# Nanobody variants against a Spirochaetota peptide deformylase

The starting design was a 126-residue nanobody (VHH) that could not be placed reliably on its target, a peptide deformylase from Spirochaetota. This enzyme removes the N-terminal formyl group from newly made proteins. All structures and changes in binding reported here were predicted, not measured.

Target sequence: MLNILTYGESILTEKANEITEFDQSLQRLIEEMHEAMQRDHGIGLAAPQVGTSKRLFIVGIDDEPLRVFINPHIVASSQETTELEEGCLSFPGLYFTVVRPLAVDIEAVDMHGKPFRISADGLLARVIQHEYDHLDGILFVDRVSPSKRKRALTHYGRMLKM

Starting nanobody: QVQLVESGGALVQPGGSLRLSCAASGFTFSIRGMRWYRQAPGKEREWVAAISTGGRTKTYEDSVKGRFTISRDDARNTVYLQMNSLKPEDTAVYYCAAVGYGYSGLTRDPSGVQHWGQGTQVTVSS

The predicted pose of the binder on its target:
Amino acid sequence: MLNILTYGESILTEKANEITEFDQSLQRLIEEMHEAMQRDHGIGLAAPQVGTSKRLFIVGIDDEPLRVFINPHIVASSQETTELEEGCLSFPGLYFTVVRPLAVDIEAVDMHGKPFRISADGLLARVIQHEYDHLDGILFVDRVSPSKRKRALTHYGRMLKM
Amino acid sequence: QVQLVESGGALVQPGGSLRLSCAASGFTFSIRGMRWYRQAPGKEREWVAAISTGGRTKTYEDSVKGRFTISRDDARNTVYLQMNSLKPEDTAVYYCAAVGYGYSGLTRDPSGVQHWGQGTQVTVSS
């Protein structure tokens, strides 16, 4: 079973590589990521968070089937933004208000390499943008001012020492 | 400022009913999973029920299935626990919980809970 990496691991700040092979090992990775996400009670997980430098994330929102996004590109974002307090499995216990577009359009391929596009708003749009950032080594603390980022990381560091 | 305020706890006789309410403020309620937990004297806090962000899926601890019903009213930012056929072993402080952003609302483990209410006392005694 895959371990979810926490802040401090270098892969979390690196850009992930595109997936070119749509084979059984990819299917197995997706299954293992799903198991890890469920174990830690998450609704989204990106491959870098399990130590895999691949452009892949999954979304498991309650009441909805698992969504798999491979080689994704956010192709449109709304001008309207919203503030939401986010958490991340790679920062256990840290919650932080992040401003993001209200809605996005995303293109990706599925686990068989078949292209798709969806328009998302609400919770789905928020989770998509959070997980998409992981593929570029961007963490949710990077989406606020440097001073807020420093305070968030200082707070997180104190939590770990307890 | 986030608040979760439980109400409706009371002393009732075995076989009675109560409806607990939990009023939420200070966060976007409609996109959060919500749960009820309870803590009896001398015991650890235990999960009772959960409701998904959409309200379509509801889950229950085995000992309360068929007797308790969780529901939510997103227009009023309120989650409810209807408790029927109450038993002495249901005596506990009942806590409302809001699940953190990024965590499933339907799991039992409190590690994903971001906000807790102060609790409301339910006592089932003759």

Residues are numbered sequentially along each chain, not by an antibody scheme. Each mutant was compared with the parent sequence, meaning the best design at that point.

## 1. Thr57→Tyr

Thr57→Tyr, in the nanobody's CDR2, was predicted to be harmful and was dropped. A small polar side chain became a large aromatic one, but neither version had a dependable pose, so no contact could be blamed.

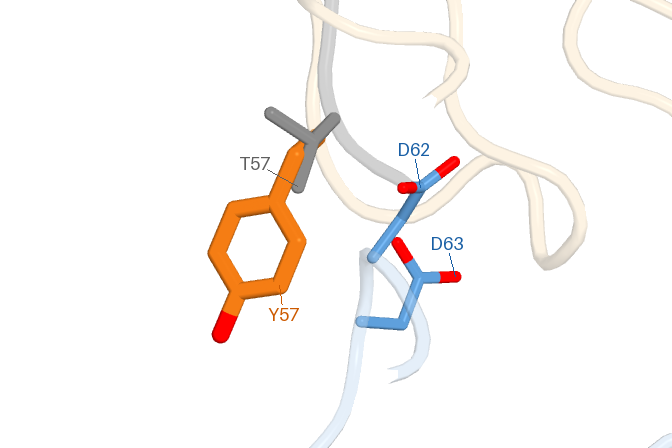
Thr57→Tyr, with the old side chain in gray, the new one in orange and target Asp62 and Asp63 in blue. Dashes in these pictures mark polar contacts in a single prediction; some don't hold up in repeat predictions, and the text doesn't count them.

## 2. Leu106→Pro

With Leu106→Pro in CDR3, the nanobody was expected to be a weaker binder, so leucine stayed. Proline restricts the backbone and removes its amide hydrogen. With both poses uncertain, it was unclear whether either effect mattered.

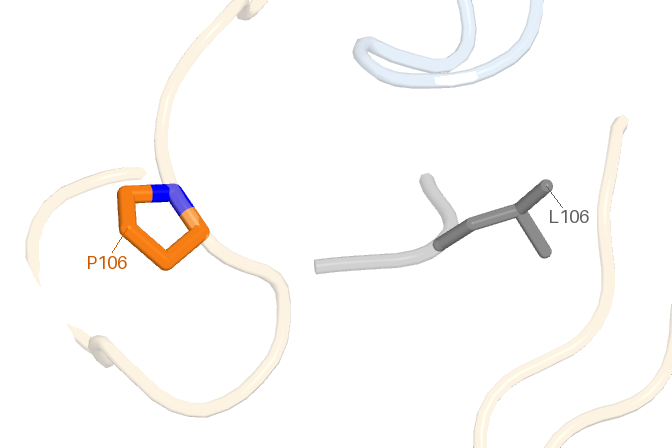
Leu106→Pro, with the old binder laid onto the new pose and no target residue near enough to draw.

## 3. Gly100→Glu

The CDR3 change Gly100→Glu was predicted to be harmful and was not kept. It put bulk and negative charge at a flexible position, though there were no trustworthy contacts to explain the loss.

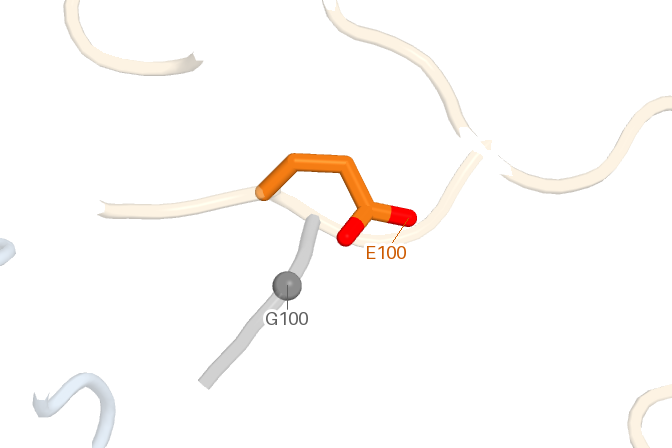
Gly100→Glu, with the old binder overlaid on the new pose and no target residue within drawing range.

## 4. Ser104→Phe

Ser104→Phe was expected to give a weaker binder, and the parent sequence stood. This CDR3 position exchanged a small hydrogen-bonding group for a bulky hydrophobic ring, and the nanobody's placement remained unresolved.

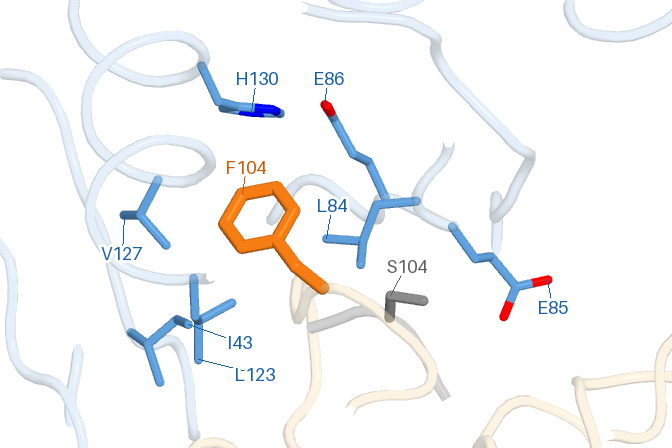
Ser104→Phe near target Ile43, Leu84, Glu85, Glu86 and Leu123, with the old binder laid onto the new pose.

## 5. Tyr103→Ile

The Tyr103→Ile mutant was expected to be a weaker binder and was set aside. CDR3 lost an aromatic ring and a hydroxyl together, and neither model was reliable enough to show what they touched.

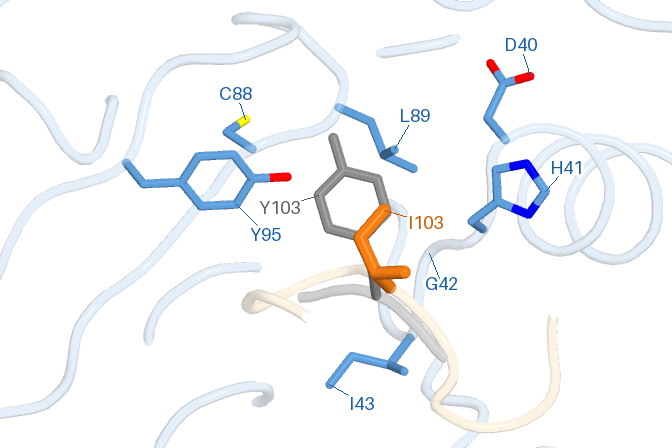
Tyr103→Ile among target residues including His41, Ile43, Leu89 and Tyr95.

## 6. Gly102→Arg

Gly102→Arg, in CDR3, was predicted to be harmful, so glycine was retained. The long, positively charged side chain may have lacked room, but no settled pose was available to check this.

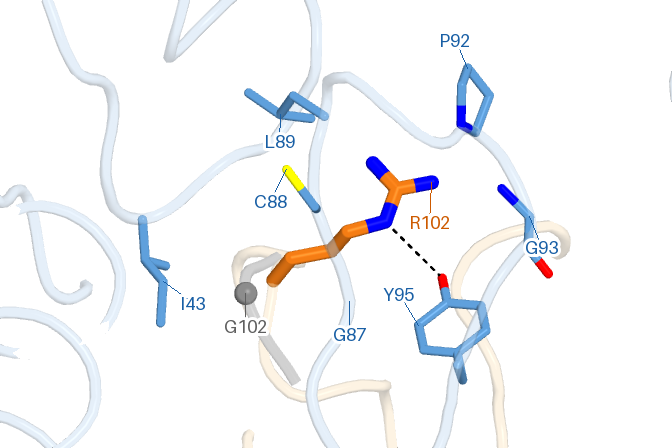
Gly102→Arg with target Ile43, Gly87, Cys88, Leu89, Pro92, Gly93 and Tyr95.

## 7. Gln114→Met

Near the end of CDR3, Gln114→Met was predicted to be harmless but no improvement, and it was not carried forward. A polar amide gave way to a nonpolar side chain of similar length, with the binding mode still undefined.

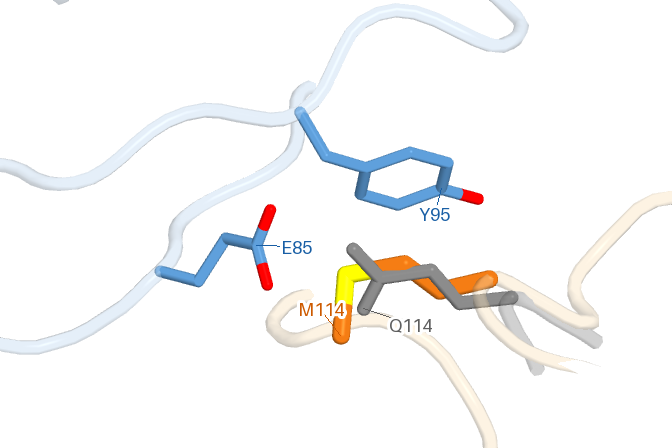
Gln114→Met beside target Glu85 and Tyr95.

## 8. Ser52→His

A nanobody carrying Ser52→His in CDR2 was expected to be a weaker binder, so serine remained. The larger imidazole may have fitted poorly, although both poses were too doubtful to tell.

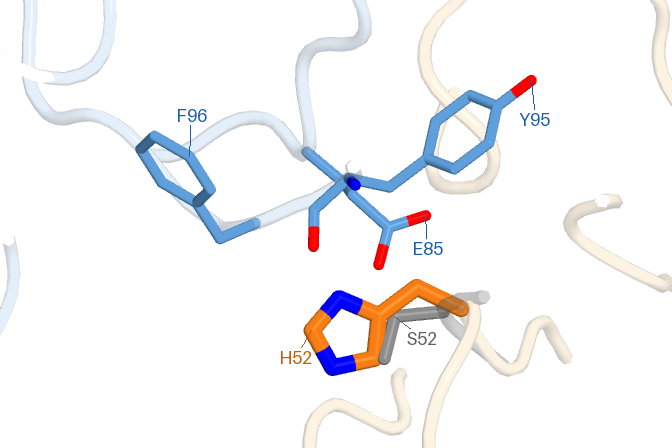
Ser52→His near target Glu85, Tyr95 and Phe96, with the old binder overlaid on the new pose.

## 9. Gly105→Asp

Gly105→Asp was predicted to be harmful and was discarded. It added negative charge to CDR3 and reduced backbone freedom. Without a credible pose before or after, the cause stayed open.

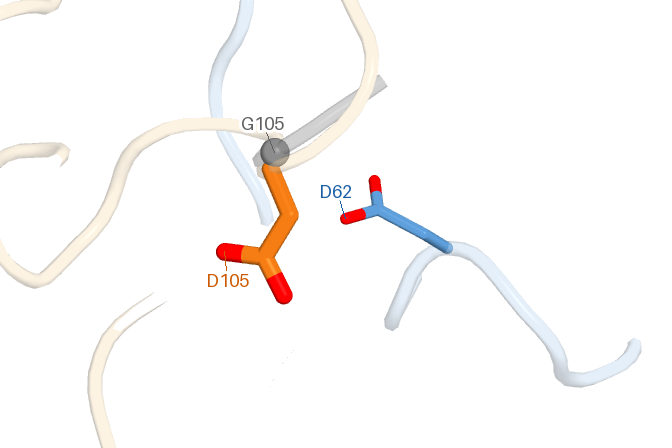
Gly105→Asp beside target Asp62.

## 10. Tyr101→Pro

With Tyr101→Pro in CDR3, the nanobody was expected to be a much stronger binder. Whereas the tyrosine version could not be placed reliably, this mutant took a defined pose, with Pro101 resting against target Glu85, Glu86 and Tyr95. Proline may have held the loop in a shape that suited this surface, or removing the large tyrosine may have let the loop approach. The mutant became the parent sequence.

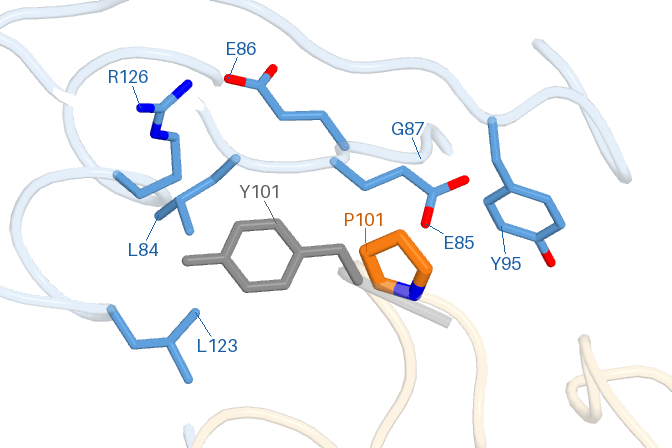
Tyr101→Pro among target residues including Leu84, Glu85, Glu86 and Tyr95.

## 11. Ile31→Phe

In CDR1, Ile31→Phe was predicted to be helpful. Isoleucine had lain against Leu84 on a target strand. Phenylalanine kept that contact and also reached the target's loop residue Gly122 and helix residue Leu123. The larger ring probably covered this hydrophobic patch more fully, and it joined Pro101 in the parent sequence.

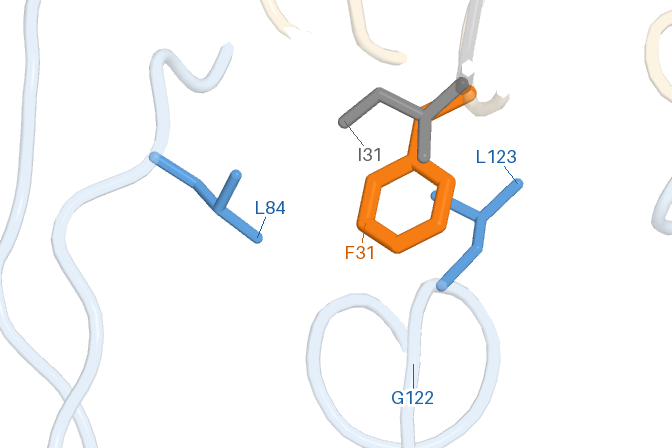
Ile31→Phe with target Leu84, Gly122 and Leu123.

## 12. Gly112→Val

The CDR3 mutant Gly112→Val was expected to be a stronger binder. Glycine had only grazed target Tyr95, whereas valine sat against His41 in a target loop. Nearby nanobody residues also gained contacts with His41: Thr107 formed a hydrogen bond to it, and Asp109 packed against it. Valine may therefore have both added nonpolar surface and settled this stretch of CDR3 around the histidine. The change was carried forward.

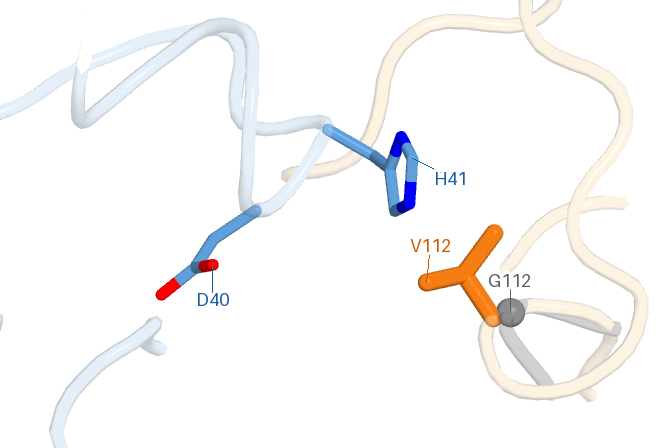
Gly112→Val beside target Asp40 and His41.

## 13. Arg56→Lys

Arg56→Lys, in CDR2, was predicted to be harmless, with no clear gain. Both residues leaned on target Asp63 and hydrogen-bonded to it through their backbone. That bond needs no particular side chain, and both side chains are long and positive, which probably explains the tie. The parent sequence kept arginine.

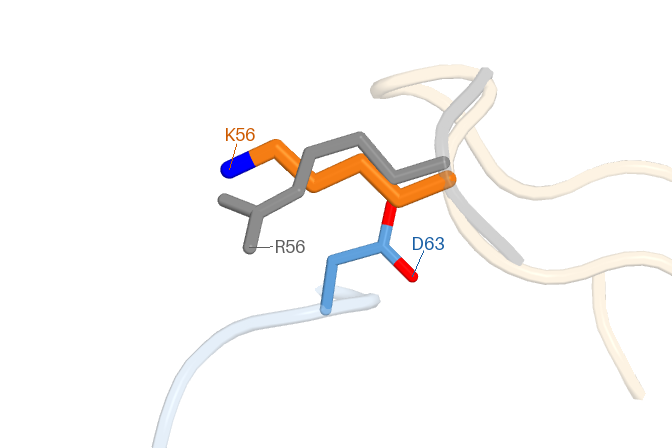
Arg56→Lys next to target Asp63.

## 14. Tyr103→Phe

Tyr103→Phe was expected to yield a weaker binder. Like tyrosine, phenylalanine at this CDR3 position touched target His41, Leu89 and Tyr95, so the contacts did not explain the loss. The hydroxyl apparently contributed something, although no hydrogen bond was identified for it. Tyrosine was retained.

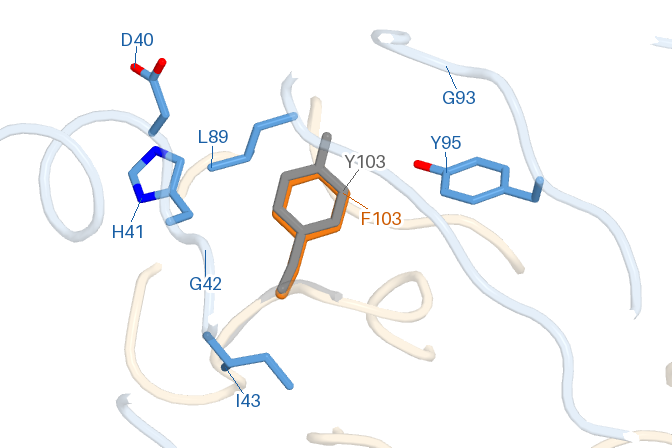
Tyr103→Phe among target residues including His41, Leu89, Gly93 and Tyr95.

## 15. Tyr103→Leu

Tyr103→Leu was predicted to be very harmful. Leucine kept tyrosine's contact with target His41 but lost those with Leu89 and Tyr95. The shorter, branched side chain probably could not bridge these target loops as a flat ring did. The parent sequence was left unchanged.

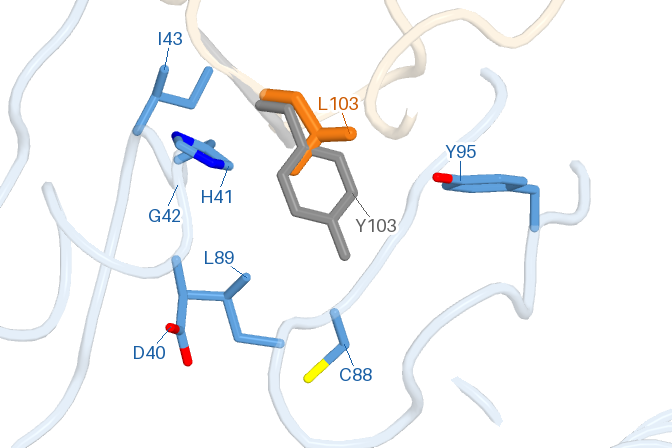
Tyr103→Leu among target residues including His41, Cys88, Leu89 and Tyr95.

## The best design and what the target favored

The best design was Ile31→Phe + Tyr101→Pro + Gly112→Val. It had a confidently modelled interface and was expected to be a much stronger binder than the start.

Final nanobody: QVQLVESGGALVQPGGSLRLSCAASGFTFSFRGMRWYRQAPGKEREWVAAISTGGRTKTYEDSVKGRFTISRDDARNTVYLQMNSLKPEDTAVYYCAAVGPGYSGLTRDPSVVQHWGQGTQVTVSS

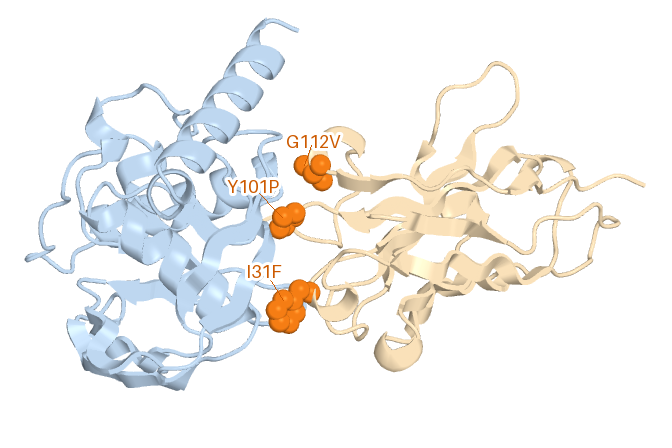
The whole final complex, with the target in pale blue, the binder in pale orange and side chains that differ from the start as orange spheres.

CDR3 carried most of the modelled interface. Nanobody Gly102 and Ser104 made backbone-to-backbone hydrogen bonds with target Ile43 and His41, respectively, while Tyr103, Thr107, Asp109 and Val112 gathered around that histidine. Target Glu85 formed a salt bridge with nanobody Arg32 and a hydrogen bond with Gln114. In the target's acidic loop, Asp62 hydrogen-bonded to nanobody Thr53, Ser104 and Gly105, and Asp63 to Ser52, Arg56 and Thr57.

The predictions favored a nanobody with proline at 101 against target Glu85, Glu86 and Tyr95, the largest single gain. They also favored phenylalanine at 31 for the patch around target Leu84 and Leu123, valine at 112 against target His41, and tyrosine at 103 to span target His41, Leu89 and Tyr95. Arginine and lysine served about equally at 56.

They disfavored every replacement tried for nanobody Tyr103, even phenylalanine. They also disfavored bulky rings in place of the small polar residues at 52, 57 and 104, charged residues in place of the glycines at 100, 102 and 105, and proline at 106. Those last cautions are less certain because they came from mutants without a reliable pose, but they broadly fit an interface that relied on small side chains and close backbone approach.